# Substitutions in a Nanobody Against a Bacterial LprI-Type Domain

The target is the lysozyme inhibitor LprI N-terminal domain-containing protein, from bacteria.

Target sequence: MQQLESLYRQGYQSEVVDRTLEKMIALENAQTRRELEIIEADLQVYERQYQMTSRDFQERFHDGELGDGADYFEWSALCDMAQILRERLHALQSER

Starting nanobody: QVQLVESGGGSVQAGGSLRLSCAASGYRWPFGKHGWFRQAPGKEREGVAALWSDPQDMYYADSVKGRFTVSLDNAKNTVYLQMNSLKPEDTALYYCAADKLMNNGDQSASKLKYWGQGTQVTVSA

Structure prediction before any mutation:
Amino acid sequence: MQQLESLYRQGYQSEVVDRTLEKMIALENAQTRRELEIIEADLQVYERQYQMTSRDFQERFHDGELGDGADYFEWSALCDMAQILRERLHALQSER
Amino acid sequence: QVQLVESGGGSVQAGGSLRLSCAASGYRWPFGKHGWFRQAPGKEREGVAALWSDPQDMYYADSVKGRFTVSLDNAKNTVYLQMNSLKPEDTALYYCAADKLMNNGDQSASKLKYWGQGTQVTVSA
């Protein structure tokens, strides 16, 4: 009985689930790209202001060289979120 | 018009706990990034904690990691800062801030930062 219910549920739910997932993935992709663009623009402002790449900044900040001033705190938080969003974009891309 | 109102500050002895609240009014979705900052007299303002609502991510200054926790109640549009194991060095005026990170067609609004008035936290030895 459980195997028959599982096959029926999988067959019926598969089409609806697939269409719903495709729409959700497309919406998440578009939102994630928009957020990442905004964050990368903010990162560029910090990079120009401090004449340092965000990669070099992260190394110095995590080594404790720079302290927790508001600018450095926000810069580091933006770097962290940018990495999360880049990983999300990579995960949302499907394999063919 | 967005207003942020902090509450929950006060005086406490070292080792004690306080919970700060940041309630927003006039807010409309999306409200994507929340931050806590602090400033002691004669010192530069420093970051304490940040919360991103989607994807959810919490980021803490090293000086408060393991002691402070930031959280969001979407239904009340309120961000909390739970402060445990408080030290005299935590004495400061605490501000909440919010950035509009998600934009439904208004690009200029995505760069607006809103600040509260601050709430005082005093930790005695």

Every structure and every effect on binding described here was computed by scoring modelled interfaces; nothing was measured. Residues are numbered sequentially along each chain.

## Round 1: p.Pro55Trp and p.Tyr59Leu

Both substitutions fell in CDR2. Pro55 had rested against the target's Met81, Ile84, Leu85 and Arg88. Tyr59 had covered the target's Phe73, Ser76, Ala77 and Asp80, with a hydrogen bond to Ser76.

With both introduced, the complex was predicted to be much weaker, and the starting design remained the best design so far. The model gave no reliable placement, so the new contacts cannot be read. Tryptophan is far bulkier than proline, which may have contributed.

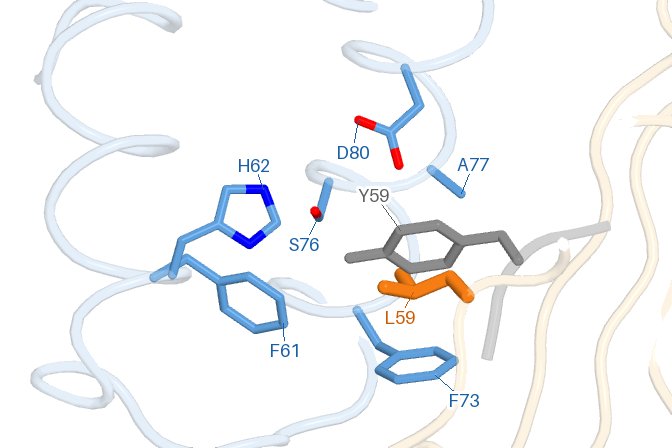
Close-up of p.Tyr59Leu, with the old side chain gray, the new one orange and target residues Phe73, Ser76, Ala77 and Asp80 among those in blue. Only one of the repeated predictions is pictured each time, with dashes for its possible hydrogen bonds; the text counts only contacts that most of the models share.

## Round 2: p.Asp54Ser and p.Tyr59Ala

In CDR2, Asp54 had formed a salt bridge with the target's Arg88, although it also sat near the like-charged Glu28. Tyr59 had the same contacts as before, including the hydrogen bond to Ser76.

The predicted affinity was flagged down, by a large margin, and the best design so far was kept. Again the modelled pose was too uncertain to interpret. Serine carries no charge to pair with Arg88, a possible part of the loss.

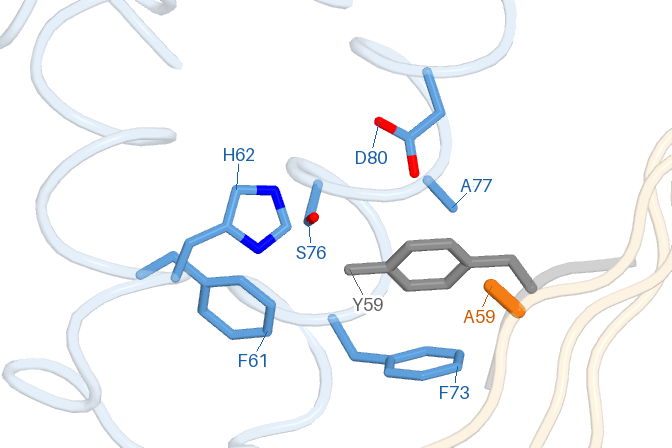
Close-up of p.Tyr59Ala, with target residues Phe73, Ser76, Ala77 and Asp80 among those drawn.

## Round 3: p.Ala50Asn, p.Asp57Asn and p.Asn103Trp

Ala50, in CDR2, had lain on the target's Phe73. Asp57, also in CDR2, had touched Met81 and Ile84 while sitting near the like-charged Asp80. Asn103, in CDR3, had only grazed Arg34.

The predicted effect of the three substitutions on binding was strongly negative, and none was carried forward. No trustworthy set of contacts emerged. Asparagine is larger and more polar than alanine, which may have suited the spot beside Phe73 poorly.

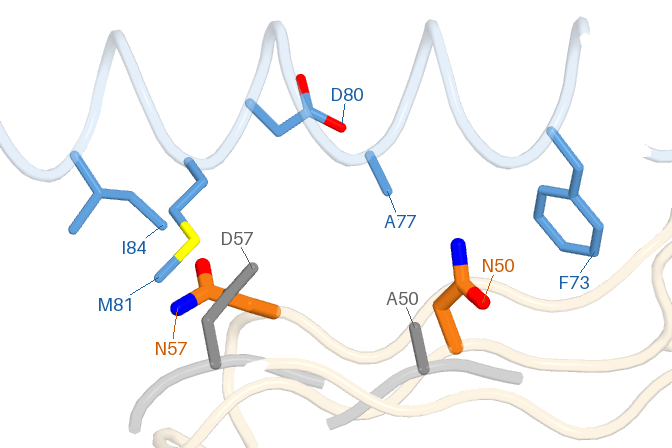
Close-up of p.Asp57Asn and p.Ala50Asn, with target residues Phe73, Ala77, Asp80, Met81 and Ile84.

## Round 4: p.Tyr59Arg, p.Asn103Phe and p.Ser110Ala

Tyr59 had held its place over Phe73, Ser76, Ala77 and Asp80 of the target. In CDR3, Asn103 had skimmed Arg34 and Ser110 had skimmed Ile38.

The complex was predicted to be weaker, so the best design so far stood. Arg59 kept a hydrogen bond to Ser76, touched Ala77 and formed a salt bridge with Asp80, but lost Phe73. Phe103 still only grazed Arg34, while Ala110 reached Asp42, Val45 and Tyr46. Elsewhere, the binder's Lys33 gained a salt bridge with Asp42 and Leu112 settled on Glu74, while Lys113 lost its salt bridge with Glu74 and Glu46 no longer sat near the like-charged Asp68. With gains and losses this mixed, the contacts do not explain the result.

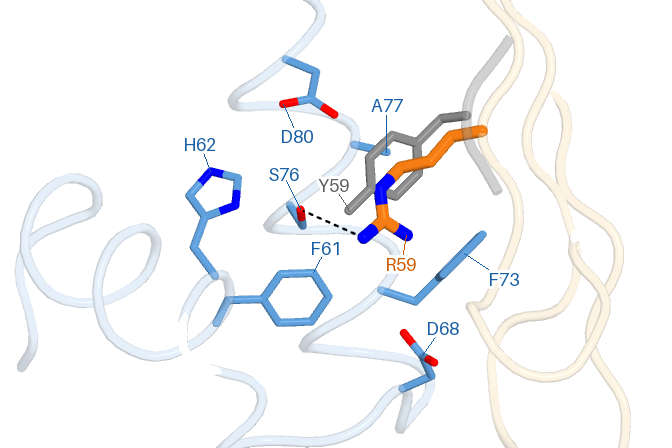
Close-up of p.Tyr59Arg, with target residues Asp68, Phe73, Ser76, Ala77 and Asp80 among those drawn.

## Round 5: p.Pro55Leu, p.Tyr59Met and p.Lys113Arg

Pro55 and Tyr59 had the CDR2 contacts already described. Lys113, in CDR3, had formed a salt bridge with the target's Glu74.

The predicted affinity was flagged sharply down, and the best design so far did not change. The model was unsure where the variant sat. Arginine keeps lysine's positive charge, so loss of charge at 113 is an unlikely cause; leucine's greater size at 55 is one candidate.

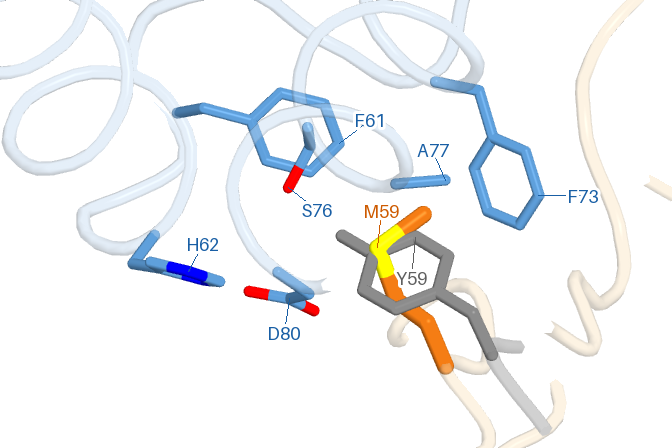
Close-up of p.Tyr59Met, with target residues Phe73, Ser76, Ala77 and Asp80 among those drawn.

## Round 6: p.Trp52Phe and p.Pro55Arg

Trp52, in CDR2, had lain across the target's Ile39, Leu78 and Met81. Pro55 had sat beside Met81, Ile84, Leu85 and Arg88.

The predicted effect on binding was strongly negative, and both substitutions were dropped. The contacts could not be resolved with confidence. Arg55 would have brought a positive charge toward the target's own Arg88, which may have counted against it.

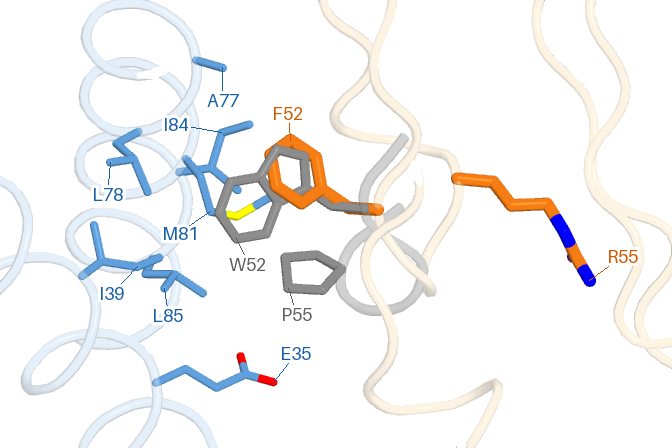
Close-up of p.Pro55Arg and p.Trp52Phe, the variant laid onto the earlier design's pose, with target residues Glu35, Ile39, Leu78, Met81, Ile84 and Leu85 among those drawn.

## Round 7: p.Tyr59Phe, p.Met102Val and p.Ser110Arg

Phenylalanine at 59 keeps the ring of Tyr59 but not the hydroxyl. In CDR3, Met102 had no steady contact with the target, and Ser110 had brushed Ile38.

The complex was predicted to be no different, to within a small margin, and the best design so far was retained. Phe59 kept all four packing partners but lost the hydrogen bond to Ser76. Val102 grazed Ile38, and Arg110 contacted Asp42 and Val45, with a salt bridge to Asp42. The binder's Lys113 lost its salt bridge with Glu74, Ala61 left Phe73, and Asp54 moved away from the like-charged Glu28. The new salt bridge may have offset some of the losses.

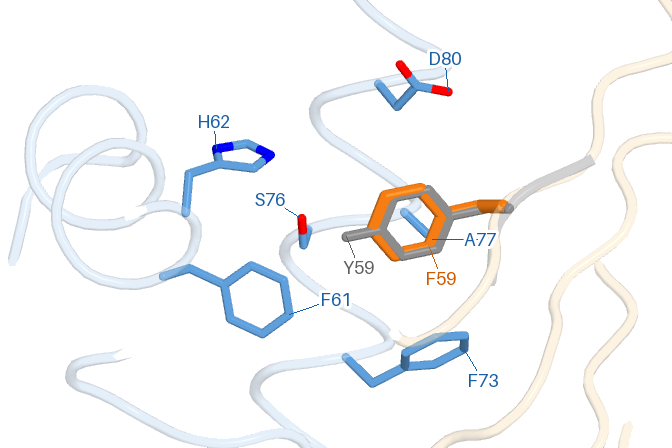
Close-up of p.Tyr59Phe, with target residues Phe73, Ser76, Ala77 and Asp80 among those drawn.

## Round 8: p.Pro55Tyr, p.Tyr59Trp and p.Met102Tyr

This round put larger aromatic side chains at all three positions. Pro55 and Tyr59 had their established CDR2 contacts, and Met102 had none that was steady.

The predicted affinity was flagged far down, leaving the best design so far in place. No dependable pose was available to show why. Added bulk, particularly in place of the compact proline, is a reasonable suspicion.

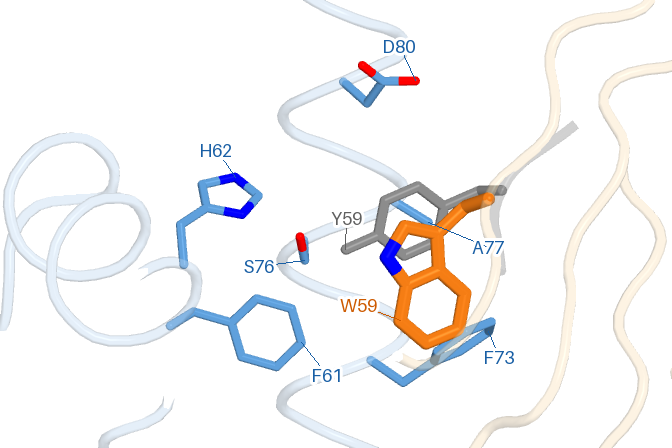
Close-up of p.Tyr59Trp, the variant laid onto the earlier design's pose, with target residues Phe73, Ser76, Ala77 and Asp80 among those drawn.

## Round 9: p.Asp54Leu, p.Pro55Phe and p.Asn103Gly

Asp54 had paired with the target's Arg88, its neighbor Pro55 had touched Met81, Ile84, Leu85 and Arg88, and Asn103 had only skimmed Arg34.

The predicted effect on binding was strongly negative, and the best design so far carried on unchanged. The variant's contacts were too uncertain to report. Leucine cannot replace aspartate's charge opposite Arg88, which may have mattered.

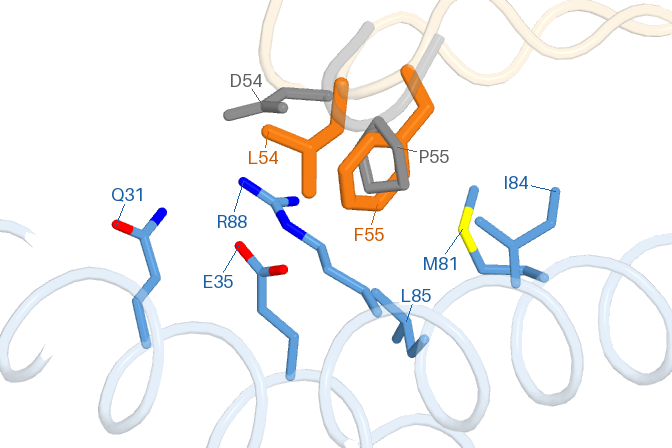
Close-up of p.Pro55Phe and p.Asp54Leu, with target residues Glu35, Met81, Ile84, Leu85 and Arg88 among those drawn.

## Round 10: p.Asp57Tyr, p.Tyr59Ser and p.Leu101Phe

Asp57 had touched Met81 and Ile84 near the like-charged Asp80. Tyr59 had packed around Phe73 and hydrogen-bonded to Ser76. Leu101, in CDR3, had grazed Glu35 and Ile38.

The complex was predicted to be tighter, and this variant became the best design so far. Tyr57 contacted Ala77, Asp80 and Met81 and hydrogen-bonded to Asp80. Ser59 only grazed Phe73, and Phe101 had no steady contact. The binder's Ala61 also left Phe73, and Glu46 no longer sat near Asp68. Exchanging a like charge for a hydrogen bond at Asp80 probably helped, though the three substitutions were not separated.

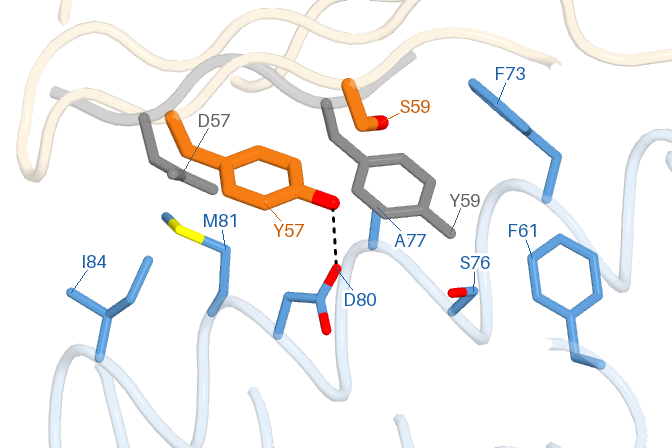
Close-up of p.Asp57Tyr and p.Tyr59Ser, with target residues Phe73, Ser76, Ala77, Asp80, Met81 and Ile84 among those drawn.

## Round 11: p.Tyr57Thr, p.Ala109Ser and p.Leu112Ile

The newly adopted Tyr57 had lain on Ala77, Asp80 and Met81, with its hydrogen bond to Asp80. In CDR3, Ala109 had grazed Ala41, Asp42 and Val45, and Leu112 had rested on Glu74.

The predicted affinity was flagged down, so Tyr57, Ala109 and Leu112 stayed. Thr57 reached only Ile84, Ser109 touched Ile38, and Ile112 had no steady contact. Pro55 lost Leu85, although Lys111 gained a salt bridge with Asp42. The small threonine probably could not cover what tyrosine had.

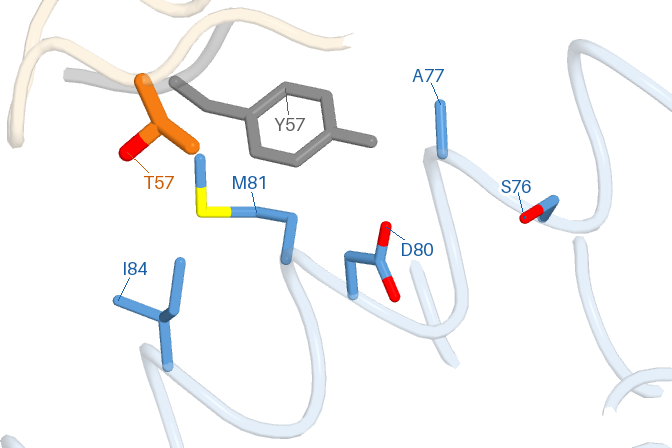
Close-up of p.Tyr57Thr, with target residues Ser76, Ala77, Asp80, Met81 and Ile84.

## Round 12: p.Asp99Lys and p.Lys113Tyr

Both positions lie in CDR3, and in the best design so far neither Asp99 nor Lys113 had a steady contact with the target.

The predicted effect on binding was neutral, and neither substitution was carried forward. Lys99 touched Asp42 and formed a salt bridge with it, while Tyr113 packed against and hydrogen-bonded to Glu74. Asn103 gained contact with Ala41 and a side-chain hydrogen bond to its backbone, and Ala109 reached Tyr46. The contacts do not show why these gains brought no predicted benefit.

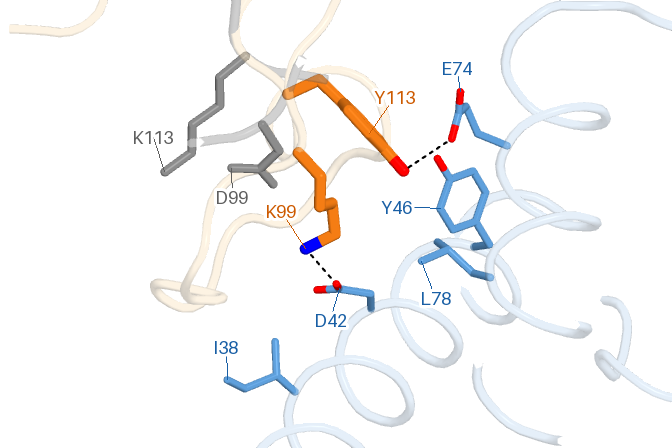
Close-up of p.Asp99Lys and p.Lys113Tyr, with target residues Ile38, Asp42, Tyr46, Glu74 and Leu78.

## Round 13: p.Lys33Leu and p.Asn103Leu

Lys33, in CDR1, had formed salt bridges with the target's Asp42 and Glu74. Asn103 had grazed Ile38.

The complex was predicted to be tighter, and the pair was adopted into the best design so far. Leu33 packed against Ala77 and Leu78, while Leu103 lightly touched Gln31, Arg34, Glu35 and Ile38. Trp52 gained Glu35, and Lys111 gained a salt bridge with Asp42. A nonpolar side chain at 33 suits nonpolar Ala77 and Leu78, a likely contribution, though Leu103 arrived with it.

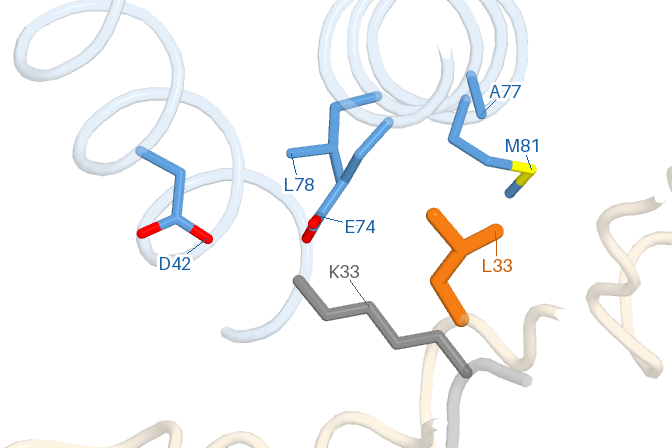
Close-up of p.Lys33Leu, with target residues Asp42, Glu74, Ala77, Leu78 and Met81.

## Round 14: p.Tyr57Thr, p.Gly105Tyr and p.Ser110Arg

Tyr57 now touched Ala77, Asp80, Met81 and Ile84 and kept its hydrogen bond to Asp80. In CDR3, Gly105 had grazed Arg34 and Ser110 had grazed Ile38.

The predicted affinity was flagged down by a large margin, and the best design so far held. Thr57 kept only Ile84, and neither Tyr105 nor Arg110 made steady contact. Trp52 lost Glu35 and Pro55 lost Ile84. Threonine's small size again offers a plausible partial explanation.

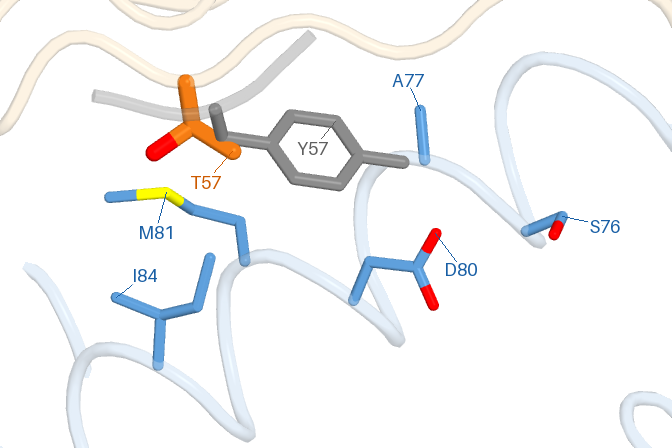
Close-up of p.Tyr57Thr in this later design, with target residues Ser76, Ala77, Asp80, Met81 and Ile84.

## Round 15: p.Tyr57Trp and p.Lys111Asn

Tyr57 had its four packing partners and the hydrogen bond to Asp80. Lys111, in CDR3, had touched Ile38 and Asp42 and formed salt bridges with Asp42 and Glu74.

The predicted effect on binding was negative, and both original residues were kept. Trp57 retained the packing but not the hydrogen bond, and Asn111 had no steady contact. Losing lysine's positive charge beside two acidic residues may have weakened the interface.

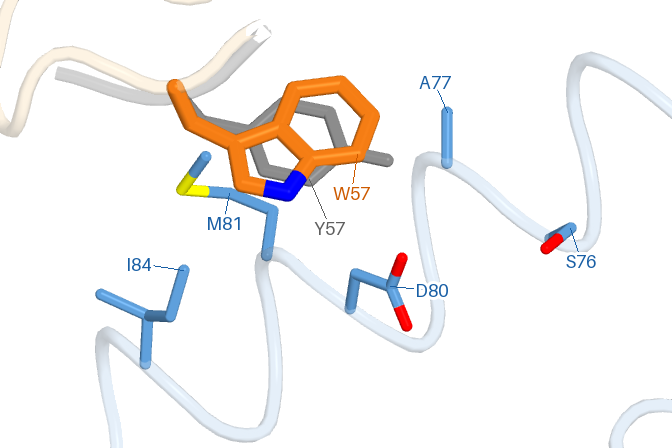
Close-up of p.Tyr57Trp, with target residues Ser76, Ala77, Asp80, Met81 and Ile84.

## Round 16: p.Ala50Tyr, p.Asp54Trp and p.Lys113His

Ala50 had rested on Phe73, Asp54 had bridged to Arg88, and Lys113 had again formed a salt bridge with Glu74.

The complex was predicted to be much weaker, and the best design so far was unchanged. Tyr50 touched Phe73, Glu74 and Ala77, Trp54 moved onto Glu28, and His113 had no steady contact. Leu33 lost Leu78, and Pro55 lost Ile84. Losing the salt bridges to Arg88 and Glu74 probably outweighed the extra packing at 50.

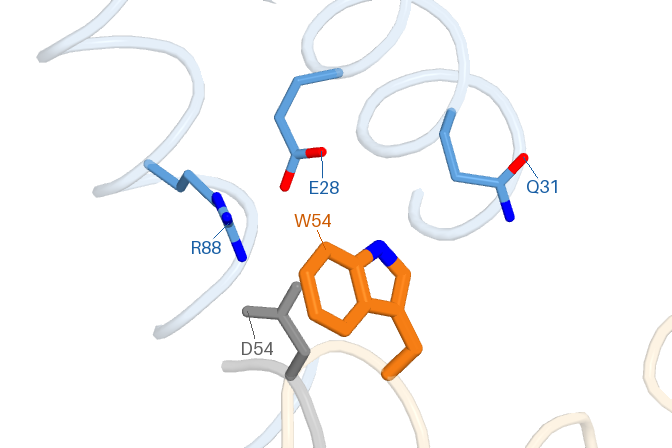
Close-up of p.Asp54Trp, with target residues Glu28, Gln31 and Arg88.

## Round 17: p.Trp52Phe and p.Tyr57Phe

Trp52 had covered Glu35, Ile39 and Met81. Tyr57 had its usual packing and its hydrogen bond to Asp80.

The predicted affinity was flagged down, and neither substitution was kept. Phe52 touched only Met81. Phe57 kept Asp80, Met81 and Ile84 but lost Ala77 and the hydrogen bond, and Lys111 lost its salt bridge with Asp42. The smaller ring at 52 and the missing hydroxyl at 57 may both have contributed.

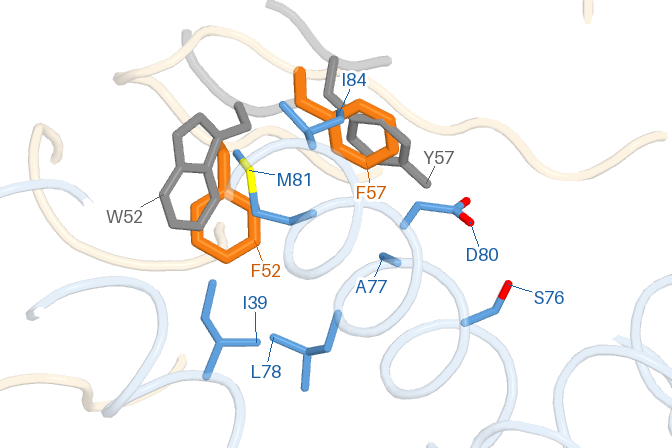
Close-up of p.Tyr57Phe and p.Trp52Phe, with target residues Ile39, Ala77, Leu78, Asp80, Met81 and Ile84 among those drawn.

## The best design overall

The best design overall came from round 13. It carries p.Lys33Leu, p.Asp57Tyr, p.Tyr59Ser, p.Leu101Phe and p.Asn103Leu, and was predicted to bind far more tightly than the start, with moderate confidence in the modelled interface.

Best design: QVQLVESGGGSVQAGGSLRLSCAASGYRWPFGLHGWFRQAPGKEREGVAALWSDPQYMSYADSVKGRFTVSLDNAKNTVYLQMNSLKPEDTALYYCAADKFMLNGDQSASKLKYWGQGTQVTVSA

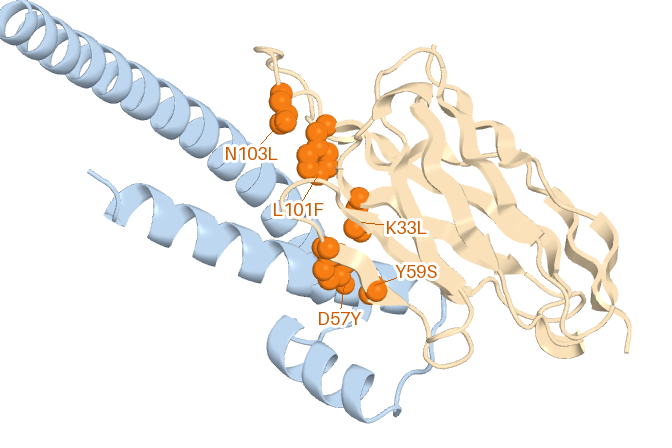
The whole final complex, with the target pale blue, the binder pale orange and the side chains that differ from the start as orange spheres.

## What this target wants from a binder

The predictions favor a CDR2 that combines compact, aromatic and acidic side chains. At 55, proline fits beside Met81, Ile84, Leu85 and Arg88; all five larger replacements came out much weaker, though always alongside other changes. At 54, an acid to pair with Arg88 is favored, since serine, leucine and tryptophan all accompanied large losses. At 57, tyrosine offers both packing and a hydrogen bond to Asp80; threonine, phenylalanine and tryptophan each appeared only in weaker variants. Tryptophan is preferred to phenylalanine at 52, and small alanine looks safest at 50.

Position 59 is less clear. Phenylalanine and serine both appeared in variants that held or improved, so tyrosine's hydrogen bond to Ser76 seems dispensable, but no change there was tested alone.

In CDR1, leucine at 33 suits Ala77 and Leu78. In CDR3, a basic residue at 111 suits Asp42 and Glu74. Lys113 can also pair with Glu74, but tyrosine there was tolerated alongside p.Asp99Lys. The framework's Arg45 and Gly47 make backbone hydrogen bonds to Ala70 and Asp68 and were never varied.

What the predictions advise against is bulk at 50 or 55, loss of the acid at 54, and small side chains at 57. They also caution against counting contacts alone: several variants gained salt bridges or packing without any predicted benefit.